# A nanobody against a thioredoxin domain-containing protein

Our target is a thioredoxin domain-containing protein, or possibly one domain of it: MKWNATVIALFVTLVNYSQVKDDISIVQYSAEFLKEKEISLKSFKDYNTQVLYLSKDKKIFEKENIKYLPTVILYNDGNEILRIDGGIKLSLPENTNKQIQEEINLILRNRF

Our starting nanobody, numbered sequentially along the chain, is: QVQLQESGGGLVQAGGSLRLSCAGSGRTLSNYVIAWFRQAPGKEREFVSSIIWSTGSTVYRDSVKGRFTIARDNAANAVYLQMNSLKPEDTAVYYCAALRIGEVYEYWGQGTQVTVSS

The predicted pose of the binder on its target:
Amino acid sequence: MKWNATVIALFVTLVNYSQVKDDISIVQYSAEFLKEKEISLKSFKDYNTQVLYLSKDKKIFEKENIKYLPTVILYNDGNEILRIDGGIKLSLPENTNKQIQEEINLILRNRF
Amino acid sequence: QVQLQESGGGLVQAGGSLRLSCAGSGRTLSNYVIAWFRQAPGKEREFVSSIIWSTGSTVYRDSVKGRFTIARDNAANAVYLQMNSLKPEDTAVYYCAALRIGEVYEYWGQGTQVTVSS
């Protein structure tokens, strides 16, 4: 009975319906520990953006094989296009948003 | 796998101080980010502070900056949260958590109650 659920119950994962991968989507995978290491997705306001947290969304992190945090993934119609992570320093490269924008520009150019 | 044990919680008057400890066993904490979270009744669990063991880099929630200090102790394989100038709004169950660098697996302690009376 003393095994309340510090590890178990709060990590019960529901299928996270709110994960957005439609069209052009940028998803940042993070942890509450690492909020200060996150990058701003405001420059992508014209696209779908989302931040997911390990404590709430563990099954999605496992499904997407997230190994380092933060990780940012660009999706096009549900397909992963670009993945950038913080590595062992837990720090995304300074040019992360530039790389994402360049890939978005290629996606938009090739739609025709 | 690492196991985490919190201690140091209790009842304290507003303006007082407490030091929480998070002791790691089973593995050294050298490859971990260690963090404190807290949860008050009826509220969501919220981040308080973290330290990257290997670099010593720290992060604090804005509402605790200047009052709380997180530190590591290599010899004790432990992380401490020194809480000064405590306020009634700091009342919560405080949890220690650890994330191993290179993995996305969180380890959690059982929590320790901190109660700040006015």

Every structure and binding outcome here comes from prediction, and none from measurement.

## 1. Position 50

We begin in the nanobody's CDR2 loop with serine 50 to tyrosine, which is predicted to be neutral. Neither version settles reliably on the target, so we have no contacts to compare. The starting design remains our baseline, the best so far.

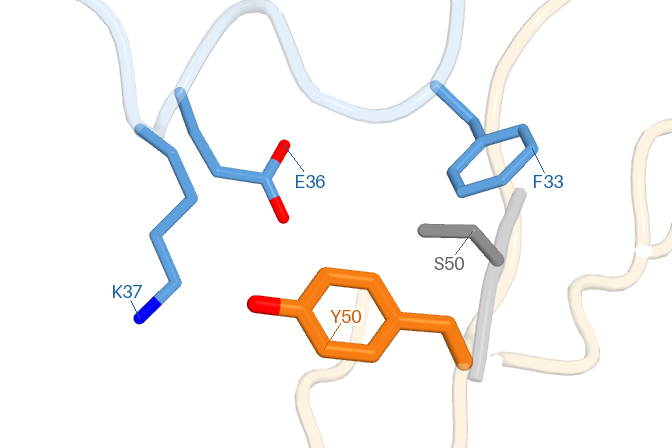
Serine 50 to tyrosine near target Phe33, Glu36 and Lys37, with the old side chain gray, the new one orange and target residues blue. Only one of the repeated predictions is pictured each time, with dashes for its possible hydrogen bonds; the discussion ignores those that don't recur across predictions.

## 2. Positions 98, 102 and 103

In CDR3 we change alanine 98 to asparagine, glycine 102 to isoleucine and glutamate 103 to phenylalanine. This mutant ranks lower. Its placement is still uncertain, so contacts cannot tell us why. We keep the baseline.

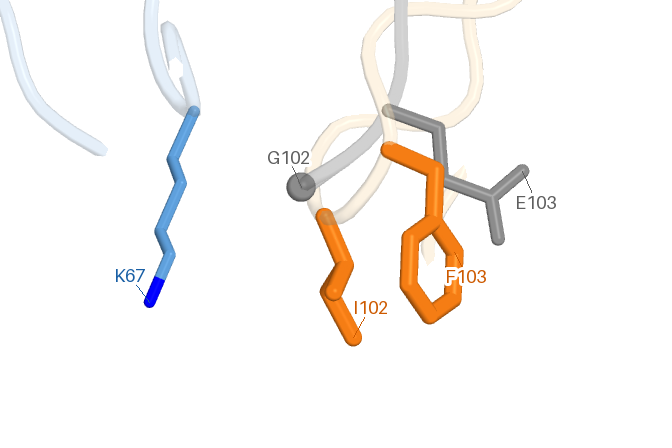
Glycine 102 to isoleucine and glutamate 103 to phenylalanine near target Lys67, with the old binder laid onto the new pose.

## 3. Positions 50 and 104

Now pair serine 50 to tyrosine with valine 104 to asparagine, in CDR3. Predicted binding is essentially unchanged. No dependable interface emerges, and neither substitution is kept.

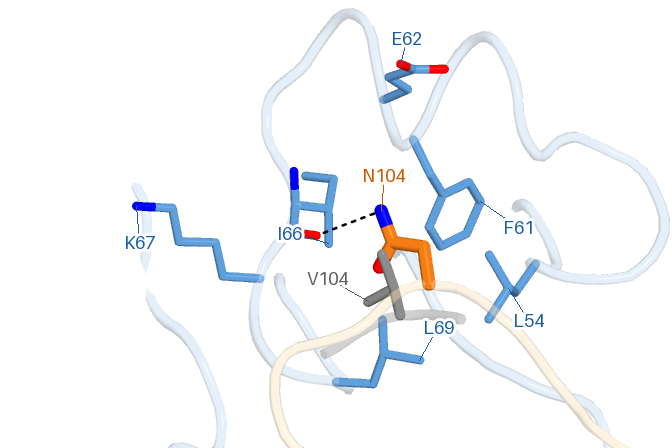
Valine 104 to asparagine near target Leu54, Phe61, Ile66 and Lys67.

## 4. Position 106

Next comes glutamate 106 to phenylalanine in CDR3, and predicted binding is stronger. For the first time we have a credible complex, with the new ring against the target's Leu54 and Ser55. Replacing a charge with a broad nonpolar surface plausibly suits that leucine. This becomes the baseline.

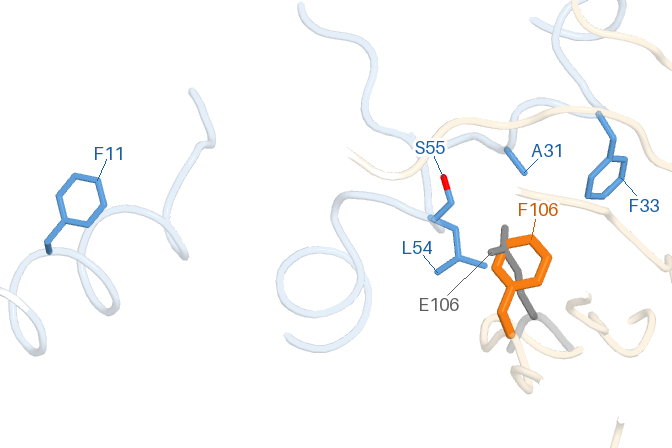
Glutamate 106 to phenylalanine near target Phe33, Leu54 and Ser55.

## 5. Positions 50, 59, 102 and 105

Here we make serine 50 to valine, valine 59 to tyrosine, glycine 102 to tyrosine and tyrosine 105 to isoleucine. The mutant ranks far lower.

In the baseline, CDR2's Ser50 grazes target Phe33 and Val59 rests against it. In CDR3, Gly102 brushes target Lys67 and Tyr68, while Tyr105 leans on target Lys58. The mutant loses that defined arrangement. Crowding by the new tyrosines is possible, but we cannot single out a cause. We discard it.

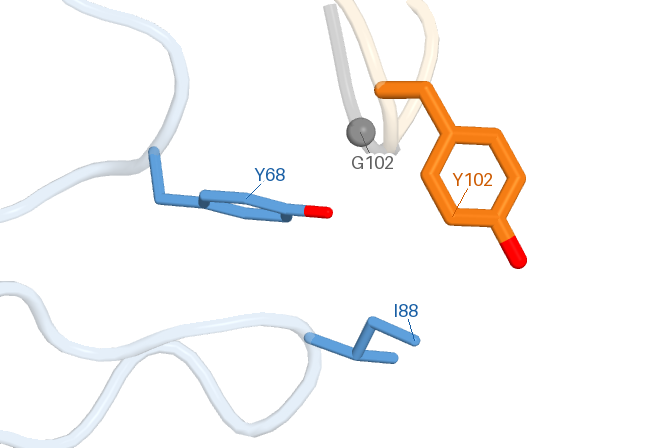
Glycine 102 to tyrosine near target Tyr68 and Ile88, with the mutant laid onto the earlier pose.

## 6. Position 104

What about valine 104 to asparagine alone? It is predicted to be neutral. Valine touches the target's Leu54, Ile66, Lys67 and Leu69. Asparagine keeps the Ile66 contact and hydrogen-bonds to the backbone of target Phe61 and Ile66, while the nanobody's Tyr105 leaves target Lys58. Polar gains seem to offset lost packing, and the baseline stands.

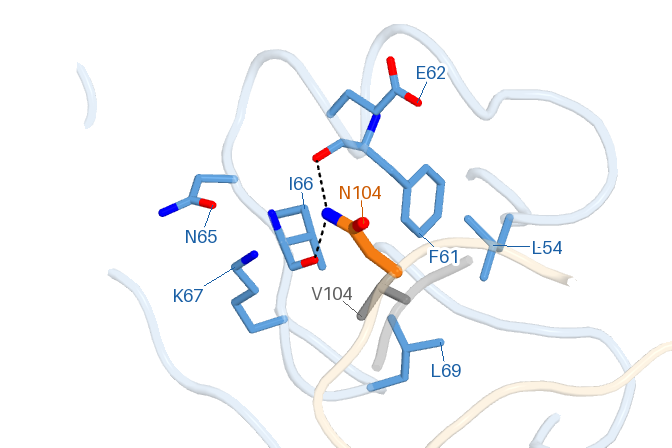
Valine 104 to asparagine near target Leu54, Phe61, Ile66, Lys67 and Leu69.

## 7. Position 106

With phenylalanine 106 to isoleucine, predicted binding is weaker. The ring lay against target Leu54 and Ser55, and without it the model cannot place the nanobody reliably. Being hydrophobic is apparently not enough here; size or flatness may matter too. Phenylalanine stays.

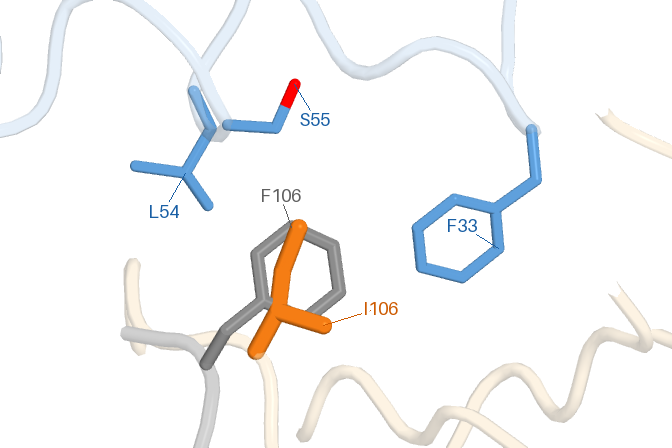
Phenylalanine 106 to isoleucine near target Phe33, Leu54 and Ser55.

## 8. Positions 99, 101 and 105

We change leucine 99 to arginine, isoleucine 101 to aspartate and tyrosine 105 to phenylalanine, all in CDR3. The combination is predicted to be strongly deleterious.

Leu99 sat against target Phe33 and Leu54, Ile101 skimmed target Ile88 and Leu90, and Tyr105 met target Lys58. Now no clear binding mode survives. Charges facing those greasy surfaces are a likely problem, though no substitution is isolated. We keep none.

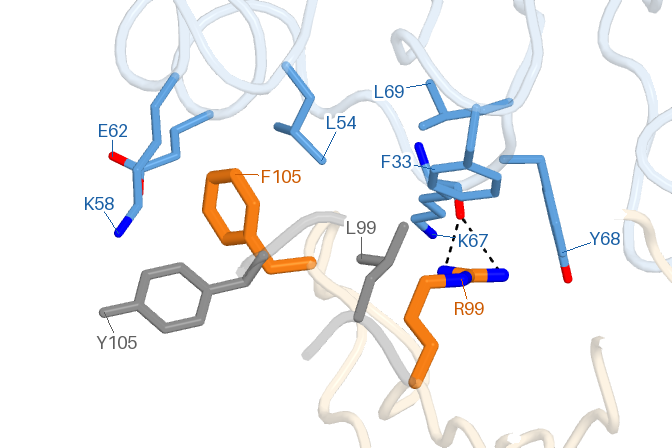
Tyrosine 105 to phenylalanine and leucine 99 to arginine near target Phe33, Leu54 and Lys58.

## 9. Positions 99, 104 and 105

Consider leucine 99 to isoleucine, valine 104 to isoleucine and tyrosine 105 to tryptophan. This mutant ranks lower.

Ile99 holds target Phe33 but loses Leu54. Ile104 keeps target Leu54 and gains Phe61, giving up Ile66, Lys67 and Leu69. Trp105 meets target Lys58, as tyrosine did. The chemistry is similar, so shape may be the issue. The baseline holds.

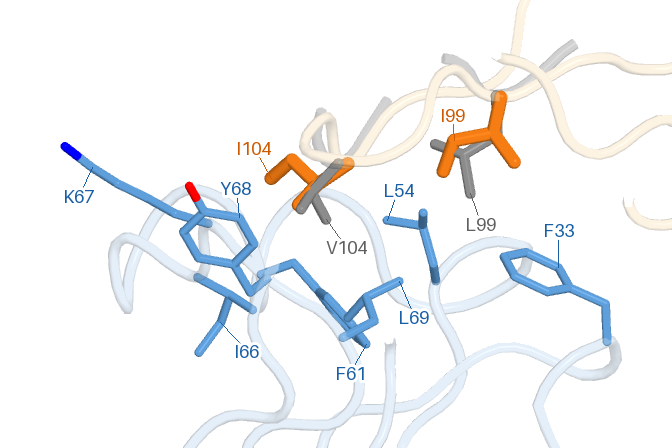
Valine 104 to isoleucine and leucine 99 to isoleucine near target Phe33, Leu54 and Phe61.

## 10. Positions 33, 59, 99 and 101

This mutant combines valine 33 to alanine in CDR1, valine 59 to isoleucine, leucine 99 to phenylalanine and isoleucine 101 to asparagine. Predicted binding is weaker.

All of the first three still touch target Phe33, with Ile59 adding target Glu36 and Phe99 adding target Leu69. Asn101 trades a light touch for packing with target Tyr68 and Leu90, and hydrogen-bonds to the backbone of Leu69 and Gly87. These richer contacts do not explain the decline, and we set the mutant aside.

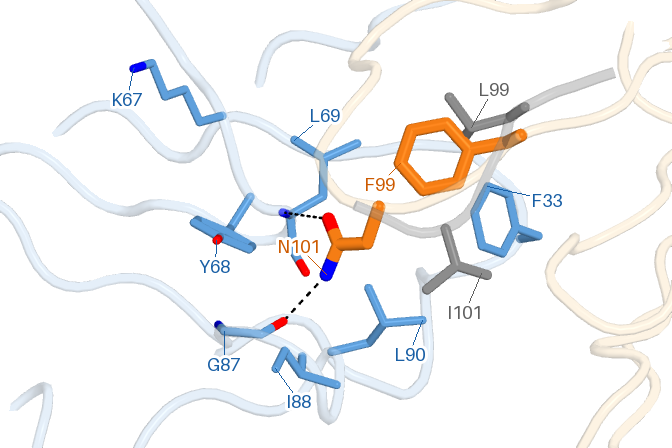
Isoleucine 101 to asparagine and leucine 99 to phenylalanine near target Phe33, Tyr68, Leu69, Gly87 and Leu90.

## 11. Positions 34, 99, 102 and 105

Now take isoleucine 34 to methionine, leucine 99 to phenylalanine, glycine 102 to glutamine and tyrosine 105 to glutamate. Together they are predicted to be beneficial.

Phe99 extends leucine's reach from target Phe33 and Leu54 to Leu69. Glu105 turns simple contact with target Lys58 into a salt bridge, despite the like charge of target Glu62 nearby. Gln102 makes only glancing contact, and CDR1's position 34 has no steady partner before or after. Elsewhere, the nanobody's Ile101 settles against target Leu90, and its Phe106 against target Phe33. Fuller packing and charge pairing may both help. All four enter the baseline.

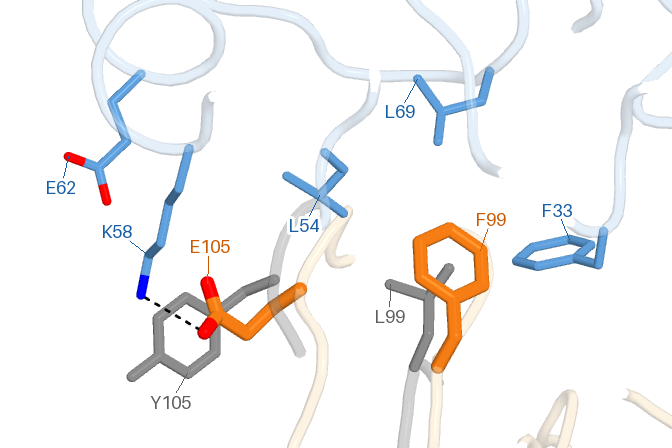
Leucine 99 to phenylalanine and tyrosine 105 to glutamate near target Phe33, Leu54, Lys58, Glu62 and Leu69.

## 12. Positions 50, 55 and 104

We combine serine 50 to tyrosine, threonine 55 to glutamate and valine 104 to asparagine. The mutant ranks higher.

Tyr50 covers target Phe33 and Leu34, where serine only grazed Phe33. CDR2's Glu55 reaches target Lys89, which threonine did not. Asn104 retains valine's contacts with target Leu54 and Leu69 and adds hydrogen bonds to the Ile66 and Lys67 backbone. The pose shifts: nanobody Val33 reaches target Leu90, and framework Phe37 and Phe47 leave target Glu32.

Notice that Tyr50 and Asn104 looked neutral earlier. Their value may depend on context, or Glu55 may supply the gain. All three carry forward.

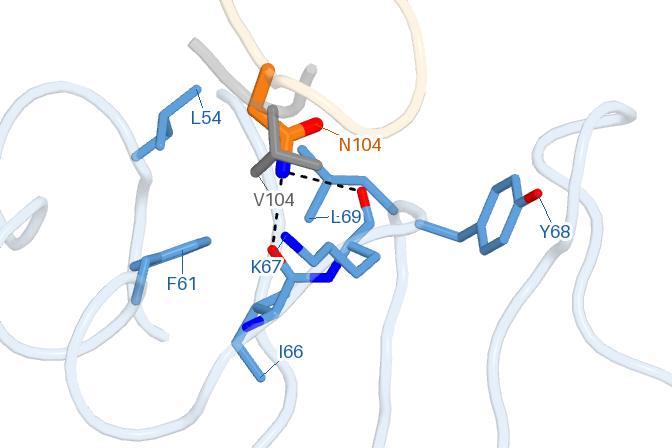
Valine 104 to asparagine near target Leu54, Ile66, Lys67 and Leu69.

## 13. Positions 52 and 101

With isoleucine 52 to proline and isoleucine 101 to valine, predicted binding is much weaker. Both isoleucines touched target Leu90, and Ile101 also met target Tyr68. The mutant has no trustworthy placement. Shorter side chains may uncover this patch, or proline may distort CDR2. Both isoleucines stay.

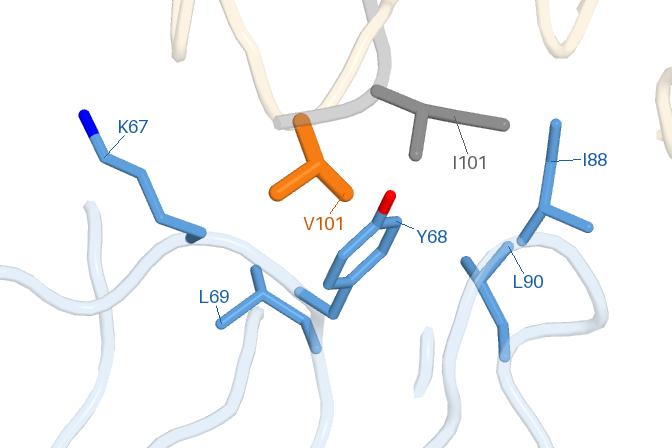
Isoleucine 101 to valine near target Tyr68, Ile88 and Leu90, with the mutant laid onto the earlier pose.

## 14. Positions 29 and 100

Next are leucine 29 to phenylalanine in CDR1 and arginine 100 to glutamate in CDR3. The pair ranks higher. Neither position steadily touches the target before or after, although the nanobody's Gln102 now lies against target Lys67. Any effect is presumably indirect, perhaps through loop shape or overall charge. This is our new baseline.

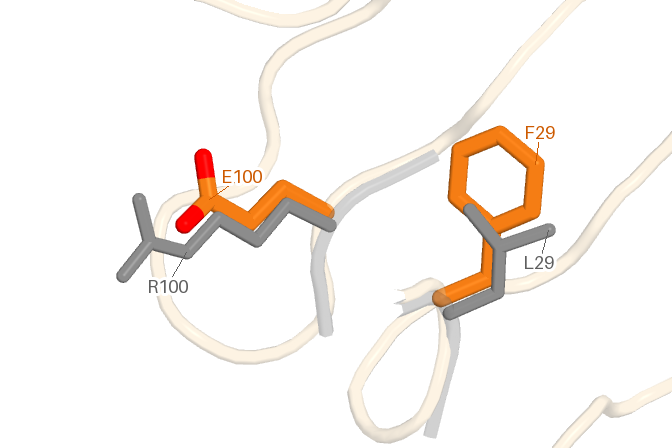
Leucine 29 to phenylalanine and arginine 100 to glutamate, with no target residue close enough to draw.

## 15. Position 99

On its own, phenylalanine 99 to asparagine is predicted to be strongly deleterious. The ring spanned target Phe33 and Leu54, and with asparagine the docking becomes uncertain. A small polar amide probably cannot cover that nonpolar surface. We retain phenylalanine.

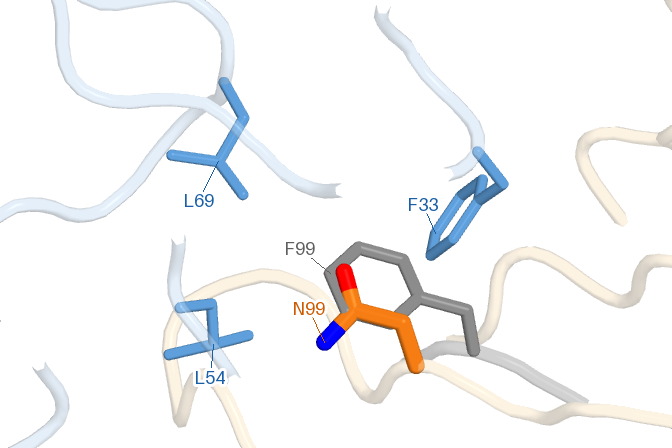
Phenylalanine 99 to asparagine near target Phe33, Leu54 and Leu69.

## 16. Position 104

Asparagine 104 to proline ranks far lower. Proline touches target Lys67, Tyr68 and Leu69, but the backbone hydrogen bonds and the Leu54 contact disappear. The nanobody's Phe99 also loses target Leu54, and a new salt bridge from its Glu103 to target Lys67 does not compensate. Valine served earlier without those hydrogen bonds, so proline's rigidity may add to the cost. Asparagine stays.

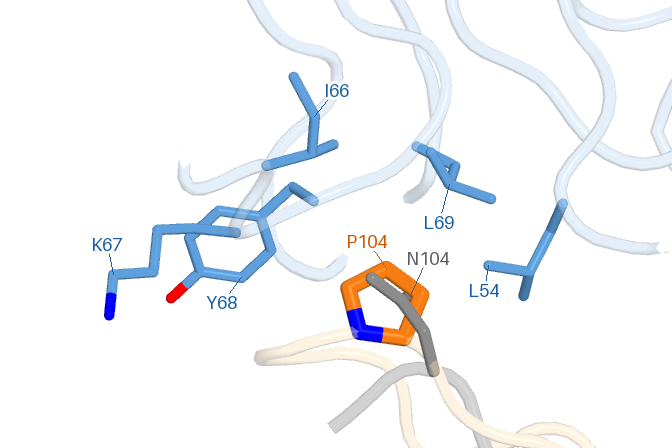
Asparagine 104 to proline near target Leu54, Ile66, Lys67, Tyr68 and Leu69.

## 17. Positions 50, 55, 102 and 106

We make tyrosine 50 to serine, glutamate 55 to aspartate, glutamine 102 to glycine and phenylalanine 106 to glutamate. Predicted binding is much weaker.

Ser50 hydrogen-bonds to the target's Phe33 backbone but loses Leu34. The shorter Asp55 misses target Lys89. Gly102 gives up glutamine's packing and its hydrogen bond to target Tyr68. Glu106 exchanges contact with target Phe33 for a salt bridge to target Lys58. The new polar bonds apparently cannot replace what is lost, and we keep the baseline.

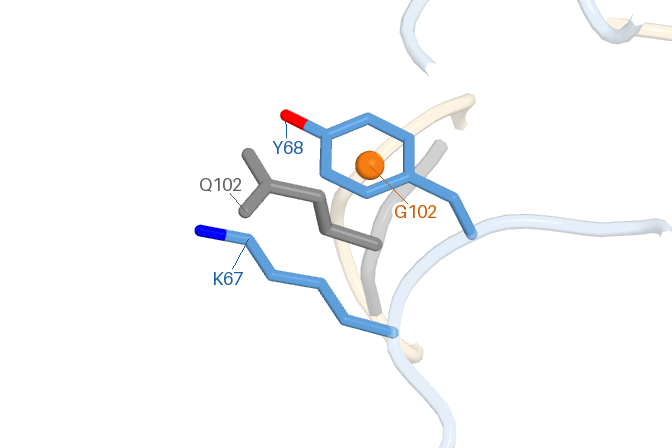
Glutamine 102 to glycine near target Lys67 and Tyr68.

## What this target wants

Our best design is mutant 14, which ranks far higher than the start and has a confidently predicted interface: QVQLQESGGGLVQAGGSLRLSCAGSGRTFSNYVMAWFRQAPGKEREFVSYIIWSEGSTVYRDSVKGRFTIARDNAANAVYLQMNSLKPEDTAVYYCAAFEIQENEFYWGQGTQVTVSS

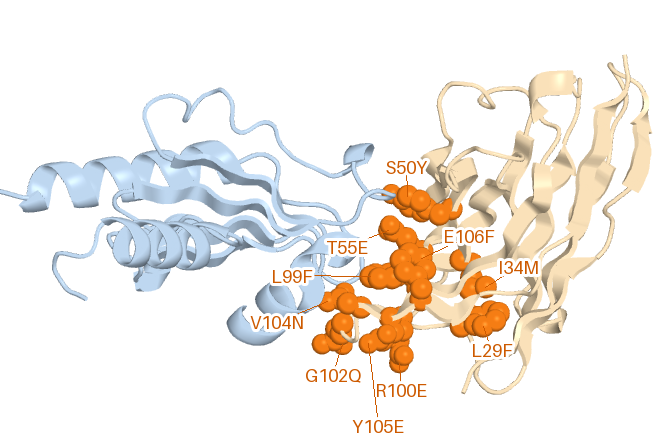
The final complex, with the target pale blue, the nanobody pale orange and side chains that differ from the start as orange spheres.

The predictions favor aromatic cover for the target's Phe33, supplied by nanobody Tyr50, Phe99 and Phe106 alongside framework Phe37 and Phe47. Phe99 also reaches target Leu54, and single substitutions make the case clearest for the rings at 99 and 106. Around target Leu90, the favored design keeps aliphatic side chains: Val33, Ile52 and Ile101.

It also carries well-placed polar partners, though these arrived in groups. Nanobody Asn104 hydrogen-bonds to the target's Ile66 and Lys67 backbone, Gln102 bonds to target Tyr68, and Glu55 reaches target Lys89. Salt bridges join nanobody Glu105 to target Lys58 and framework Lys65 to target Glu36.

The predictions argue against asparagine at 99, isoleucine or glutamate at 106, and proline at 104. Less certainly, they disfavor charges at 99 and 101 and shorter side chains at 52 and 101.